# Shaping a minibinder against destrin

A lone tryptophan sits on a β-strand of destrin, an actin depolymerizing factor, at the end of a run of methionines and phenylalanines. A 66-residue minibinder meets this region with its second helix and its first strand, which pairs with the target's strand through backbone hydrogen bonds.

Target sequence: ASGVQVADEVCRIFYDMKVRRCSTPEEIKKRKKAVLFCLSDDKKCIVVEEGKEILVGDIGVTISDPFKHFVQMLPEKDCRYALYDASFETKESKKEELMFFMWAPDQAPLKSKMIYASSKDAIKKKFPGMYRQHVPSIKHEHQANGQEKLGGSLIVAFEGSPV

Starting binder: MKEFEKSIEKFKNLSEEEKEILKIIFERIFKIRPGISVKGIEISSDNFELYYDSNGKIIRPKPPNQ

In silico complex, binder last:
């Protein structure tokens, strides 16, 4: 490990985003759609970056394009980690994927890129189930039979916008 | 021709859906931030993990464990 610690609040936010508890409509509106994490000032801890979030309730009210807003929150000259709960549609269903991002742009300081790269596994280790990849392989009901590219595009919309 | 699309197509371990999702995500990032390099952007989820190195090559996809 890199020796960088992960704040408890980062772990709690991940849990809340991943578990998706059945809740009242008010509680669902407060669920995070996106959140950024960064290093603390002393570089010893990964913490939640204040003011850098999107709530489910913001979508369609103050934020019309949540992925665009999310990408605009990422700095051009520094690194971040992030969680984004992406919504996709296929011809048959709507699916959601909780995605983890490491953002390390070329213009970021070398020291920052090195710390974020070396700390990546430590933060991902705190996100159980993000890498719980094994599900029975027979769970691909529509495409299990090698039907690659049959019938055109598999994804028809991203965040409600046609692709 | 976009180099990231060619890189994504080289990975035989990704399903066609996963490849399409990644193409959509990177295309949208590039449209929003046209001056940004896709190098150093890593995306992972339950079903995939992708990296771009400094040459724009996708490395180390992680298929689900059996």
């Amino acid at each position: 490990a890199s020796g960088v610690q992960v704040a408890d609040e980062v772990c709690r936010i991940f849990y809340d985003m991943k578990v998706r508890r059945c809740s009242t409509p008010e509680e669902i509106k407060k669920r995070k759609k996106a959140v950024l994490f960064c290093l603390s000032d002393d570089k010893k801890c990964i913490v939640v970056e204040e003011g850098k979030e999107i709530l489910v309730g913001d979508i369609g009210v103050t934020i019309s394009d949540p992925f665009k807003h999310f990408v605009q929150m990422l700095p051009e000259k520094d690194c971040r980690y992030a969680l984004y709960d992406a919504s996709f549609e296929t011809k048959e269903s709507k699916k959601e994927e909780l995605m983890f991002f490491m953002w390390a742009p070329d213009q970021a300081p070398l020291k920052s890129k090195m710390i974020y790269a070396s700390s990546k596994d430590a933060i991902k280790k705190k996100f159980p189930g993000m890498y719980r990849q094994h599900v029975p392989s027979i769970k691909h009901e529509h495409q299990a039979n090698g039907q690659e590219k049959l019938g055109g595009s598999l994804i028809v919309a991203f965040e409600g916008s046609p692709v | 021709m976009k180099e990231f699309e060619k890189s994504i197509e080289k990975f035989k371990n990704l399903s066609e859906e996963e490849k399409e999702i990644l193409k959509i995500i990177f295309e949208r990032i590039f449209k929003i931030r046209p001056g940004i390099s896709v190098k150093g952007i890593e995306i992972s989820s339950d079903n995939f993990e992708l990296y771009y190195d400094s040459n724009g090559k996708i490395i180390r996809p992680k298929p689900p464990n059996q």

All structures here are computer models, and every effect on binding is predicted from them rather than measured. Each mutant alters the working design, the best binder so far, and is compared with it.

## S to N at position 37, F to W at position 48

These mutations are predicted to be tolerated, with no clear gain. Binder S37 only grazes target D106, whereas the longer N37 hydrogen bonds to it. W48 just reaches target E96. The binder also shifts, and its D46 trades one backbone partner for another. The starting design stays in place.

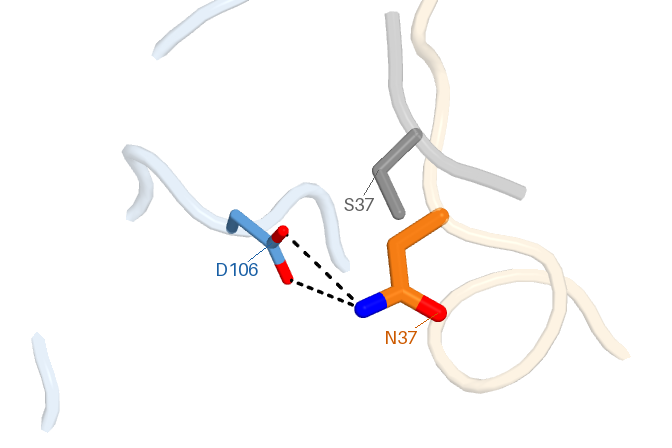
S to N at binder position 37 beside target D106, with the old side chain gray, the new one orange and the target blue. Each close-up shows one of several predicted models, with close polar atoms joined by dashes; the text counts only contacts that most of the models share.

## I to L at position 21, R to K at position 33

Predicted binding is stronger, and this mutant becomes the working design. On the binder helix, L21 keeps the contacts with target F88 and I155 and adds F158. In the following loop, R33 hydrogen bonds to the backbone of target V71 and L74. Its replacement, K33, keeps the L74 bond, lies against V71, L74 and W103, and forms a salt bridge with E76.

Lysine plausibly suits this spot because its hydrocarbon stem can cover nonpolar residues while its charged tip reaches an acid. Either mutation could supply the gain, however.

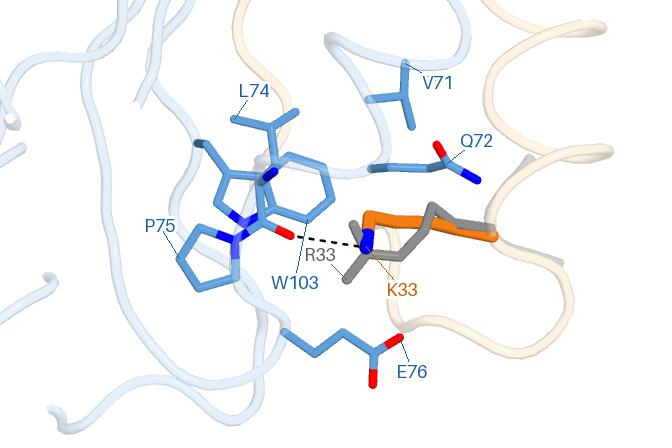
R to K at binder position 33, with target V71, L74, E76 and W103.

## I to F at position 29, K to I at position 33

The mutant is a poorer predicted binder. Where I29 touches only target F67, the F29 ring also reaches V71, L74, F101 and W103. I33 retains just target V71, giving up the hydrogen bond and salt bridge. The extra aromatic contact may fail to repay that loss, or the ring itself may push the binder into a less favorable position.

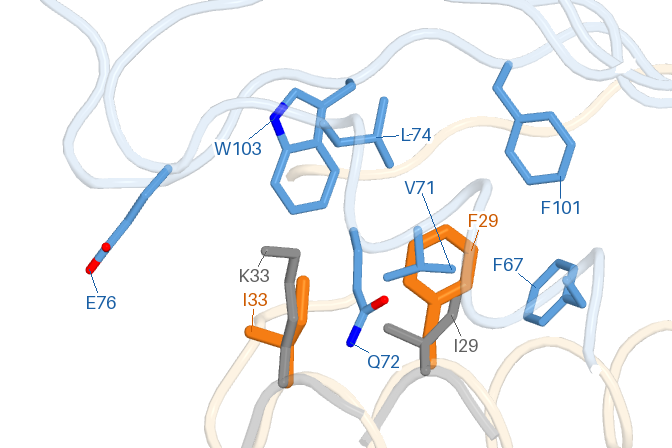
I to F at binder position 29 and K to I at position 33, with target F67, V71, E76 and W103.

## E to W at position 16, K to S at position 33

This pair scores below the working design. Binder W16 leaves the glutamate's neighbors, target K149 and L150, for E148 and G152 through L154. S33 merely brushes target V71. Serine is too short to span the lysine's site, a likely cause of the decline, although the tryptophan may contribute.

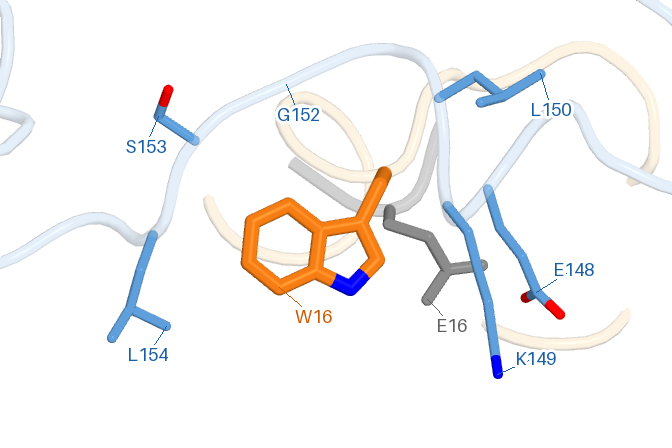
E to W at binder position 16, with target E148, K149, L150 and L154.

## I to K at position 36, D to M at position 46

Together these are predicted to be damaging. Binder I36 rests against target E76 and W103, but K36 makes only glancing contact with D106 and H140. M46 exchanges a salt bridge to target K18 for packing against target F14, K18, L98, G129 and M130, plus a backbone bond to L98. Taking a nonpolar partner away from the tryptophan may cost more than the methionine returns.

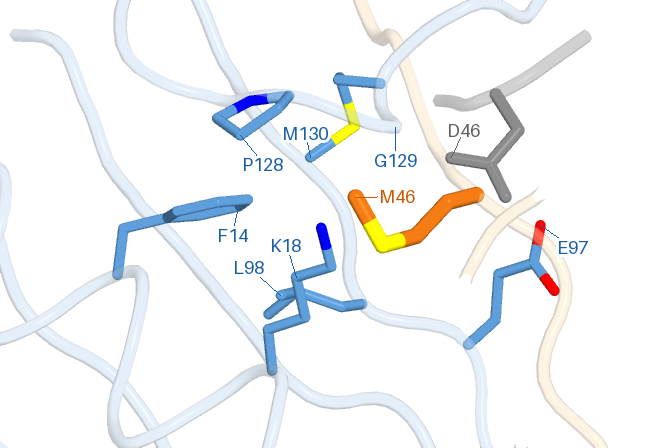
D to M at binder position 46, with target F14, K18, L98 and M130.

## E to Q at position 16, E to L at position 42

Predicted binding is essentially unchanged, so neither mutation is kept. Binder Q16 moves from target K149 and L150 to L154. On the binder strand, L42 loses the salt bridge to target K120 but still lies against K120 and M102, keeps the backbone bond to M102, and adds F100. Nonpolar contact may be standing in for the charge pair.

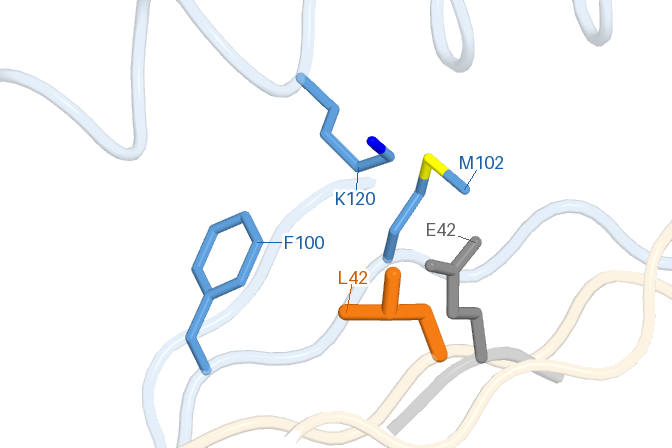
E to L at binder position 42, with target F100, M102 and K120.

## K to L at position 33, G to T at position 40

Predicted binding is weaker. Binder L33 still touches target V71 and W103, but it cannot bond to L74 or pair with E76 as the lysine's amino group does. T40 preserves glycine's backbone bond to target A104. Alongside the isoleucine and serine mutants, this suggests that position 33 benefits from a charged tip, though each carries a second mutation.

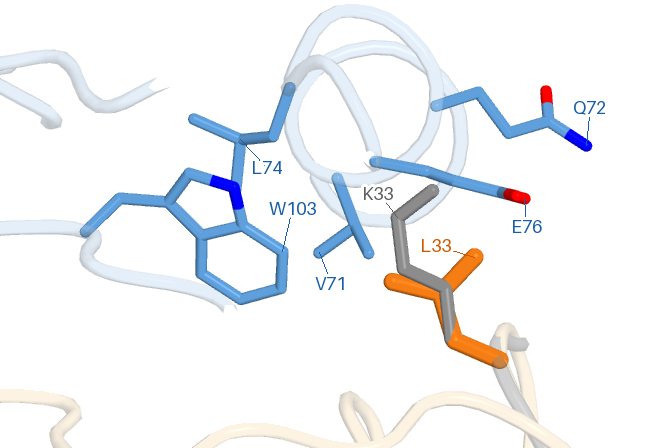
K to L at binder position 33, with target V71, L74, E76 and W103.

## K to N at position 39, D to I at position 46

The mutant scores level with the working design and is not adopted. Binder K39 only skims target A104, P105 and D106 at this stage, so N39 loses little by making no lasting contact. I46 replaces the salt bridge to target K18 with contacts to target F14, L98, G129 and M130 and a backbone bond to L98, apparently an even trade.

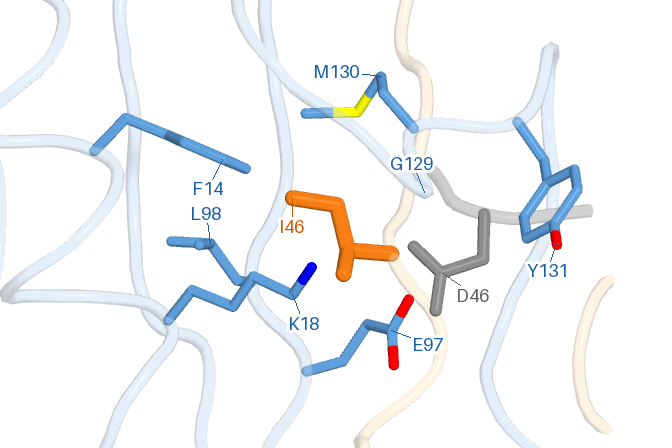
D to I at binder position 46, with target F14, K18, L98 and M130.

## G to S at position 40, E to I at position 42

This combination is predicted to be advantageous, and both mutations join the working design. Locally, little is gained: S40 keeps the backbone bond to target A104, while I42 keeps its M102 bond and its packing against M102 and K120 but loses the salt bridge. The binder shifts, however, so that its S37 bonds to target D106 and its V38 meets W103.

Isoleucine favors strand geometry and serine is less flexible than glycine, so the pair may steady the strand and seat the preceding loop. Neither is tested alone.

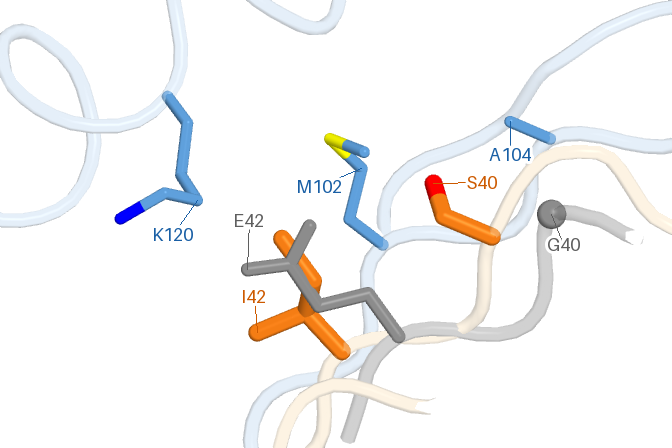
G to S at binder position 40 and E to I at position 42, with target M102, A104 and K120.

## K to P at position 39, N to S at position 47

Predicted binding is far weaker. In the new working design, binder K39 makes backbone hydrogen bonds to target A104 and D106 and leans on K113. P39 keeps only faint contacts. Proline lacks an amide hydrogen and restricts the backbone, so it probably disrupts strand pairing. S47 gains a hydrogen bond to target E97 in place of a slight touch on Y131, but it may still share the blame.

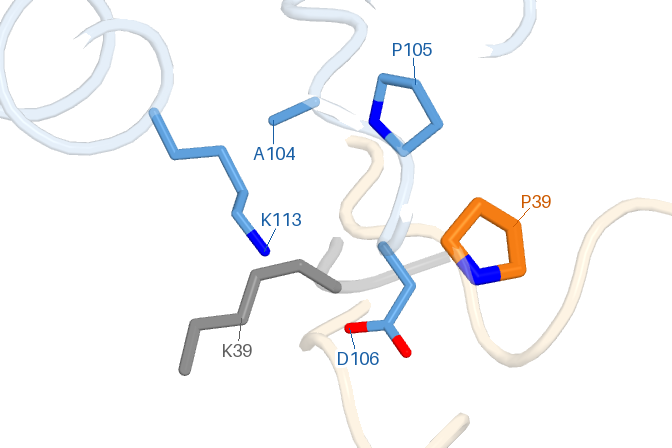
K to P at binder position 39, with target A104, P105, D106 and K113.

## F to Y at position 11, N to S at position 47

This mutant scores far below the working design. Neither side chain at binder position 11 holds a target contact, and position 47 only exchanges a light touch on target Y131 for one on V135. These contacts do not explain the drop. Nearby, binder S44 loses its packing against target F100, and binder S45 and E49 lose their contacts with Y131. Since both S47 mutants fare badly, asparagine may help shape this loop.

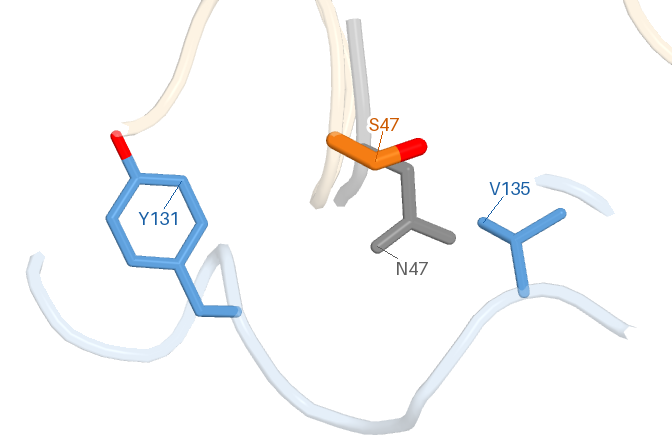
N to S at binder position 47, with target Y131 and V135.

## E to L at position 9, I to K at position 29

The pair is predicted to be severely damaging. Binder I29 sits against target F67 and V71, whereas K29 turns to W103, and binder K33 loses its packing against L74 and E76. L9 gains only a marginal contact with target E148. The likelier culprit is the charge at position 29, which is costly to remove from water among nonpolar residues.

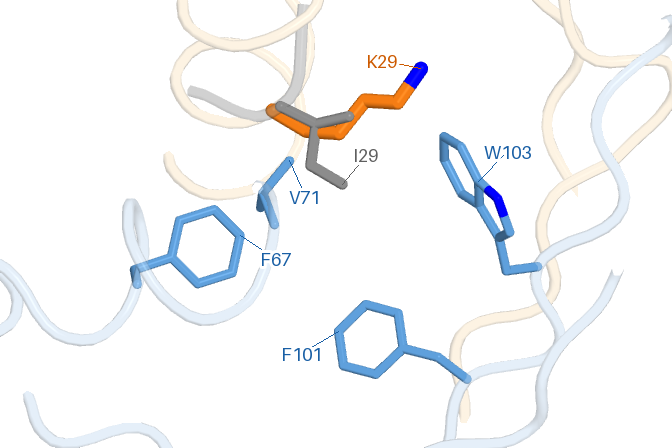
I to K at binder position 29, with target F67, V71, F101 and W103.

## N to D at position 13, I to T at position 32

These changes are predicted to be tolerated but bring no advantage, and the working design stands. Binder D13 drops faint contacts with target P136 and K139. T32 keeps target V71 and releases K68, suggesting that this part of the helix can accept a smaller, more polar side chain.

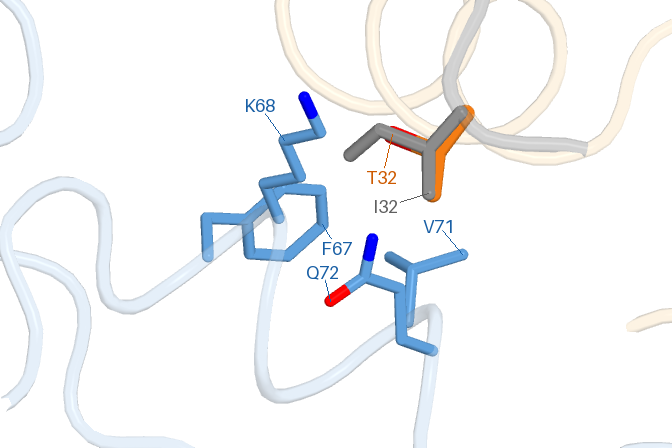
I to T at binder position 32, with target K68 and V71.

## V to P at position 38, D to I at position 46

The result is a poorer predicted binder. Binder V38 nestles against target W103 and P105, while P38 only grazes H140, and the neighboring S37 loses its bonds to target D106. I46 again swaps target K18 for F14, L98 and M130. Because I46 appears in an earlier tolerated pair, distortion of the loop by proline is the more probable cause.

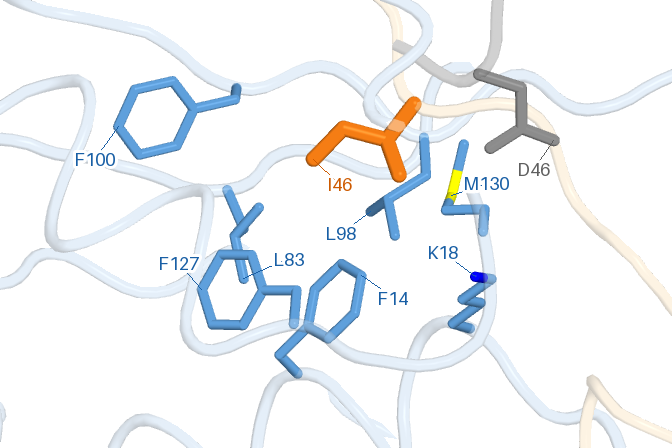
D to I at binder position 46, with target F14, K18, L98 and M130.

## R to H at position 28, P to F at position 61

Predicted binding is much weaker. Binder H28 touches target F67 and F158 just as arginine does, and F61 loses only a slight contact with target V135, so the direct contacts offer little explanation. The effect may be indirect: binder I25 parts from target F67, and binder S44 and S45 lose hydrogen bonds to target K124 and Y131, respectively.

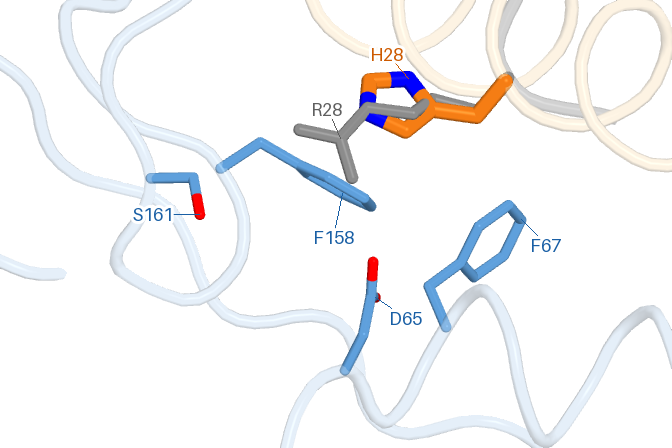
R to H at binder position 28, with target F67 and F158.

## K to G at position 12, E to R at position 49

This mutant is a far poorer predicted binder. Binder E49 forms salt bridges with target K120 and K124 and rests on Y131. R49 holds none of these contacts, probably because the lysines repel its positive charge. G12 loses only a passing contact with target E141, though glycine could also loosen the loop before the binder's second helix.

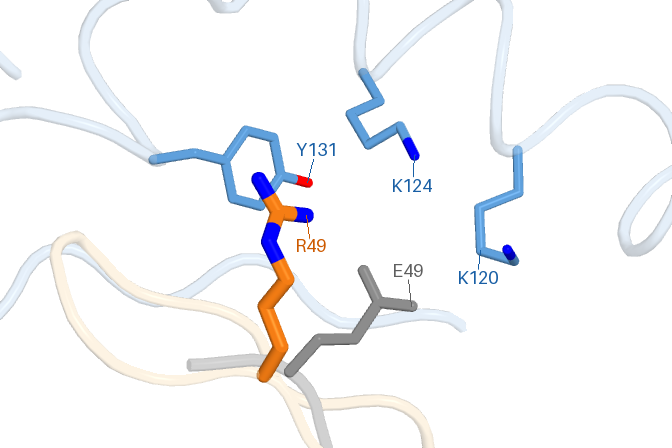
E to R at binder position 49, with target K120, K124 and Y131.

## The design with L21, K33, S40 and I42

The best design combines I to L at position 21, R to K at position 33, G to S at position 40 and E to I at position 42. It scores far above the starting design, and its interface is modelled with confidence.

Final binder: MKEFEKSIEKFKNLSEEEKELLKIIFERIFKIKPGISVKSIIISSDNFELYYDSNGKIIRPKPPNQ

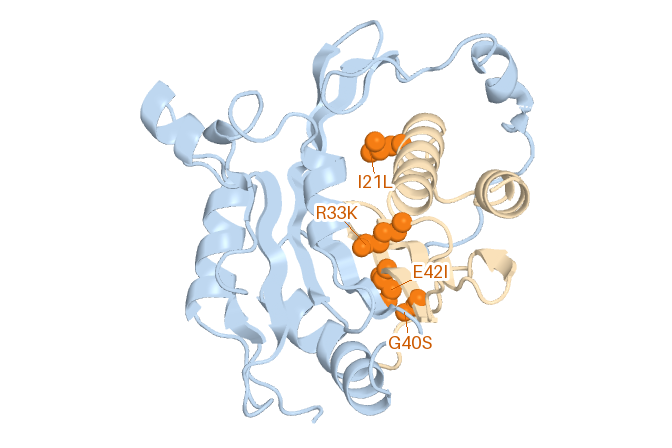
The final complex, with the target pale blue, the binder pale orange and side chains that differ from the start as orange spheres.

The predictions favor a binder helix with a nonpolar face, L21, I24, I25 and I29, covering target F67, V71, F88, M99, I155 and F158. Beside that face, binder E17 pairs with target K95 and binder E20 hydrogen bonds to target S153 through I155. After the helix, they favor lysine at position 33, reaching target L74 and E76, and aliphatic side chains at 36 and 38 against target W103.

The favored binder strand pairs its backbone with target F100, M102 and A104 and carries serine at 40 together with isoleucine at 42. Beyond it, an acid at 49 meets target K120 and K124, while position 46 appears able to take either an acid or isoleucine.

Because the mutations come in pairs, the warnings are inferences. The predictions argue against positive charge at binder position 29, 36 or 49, proline at 38 or 39, and an uncharged residue at 33, and they suggest caution in replacing binder N47, R28 or P61.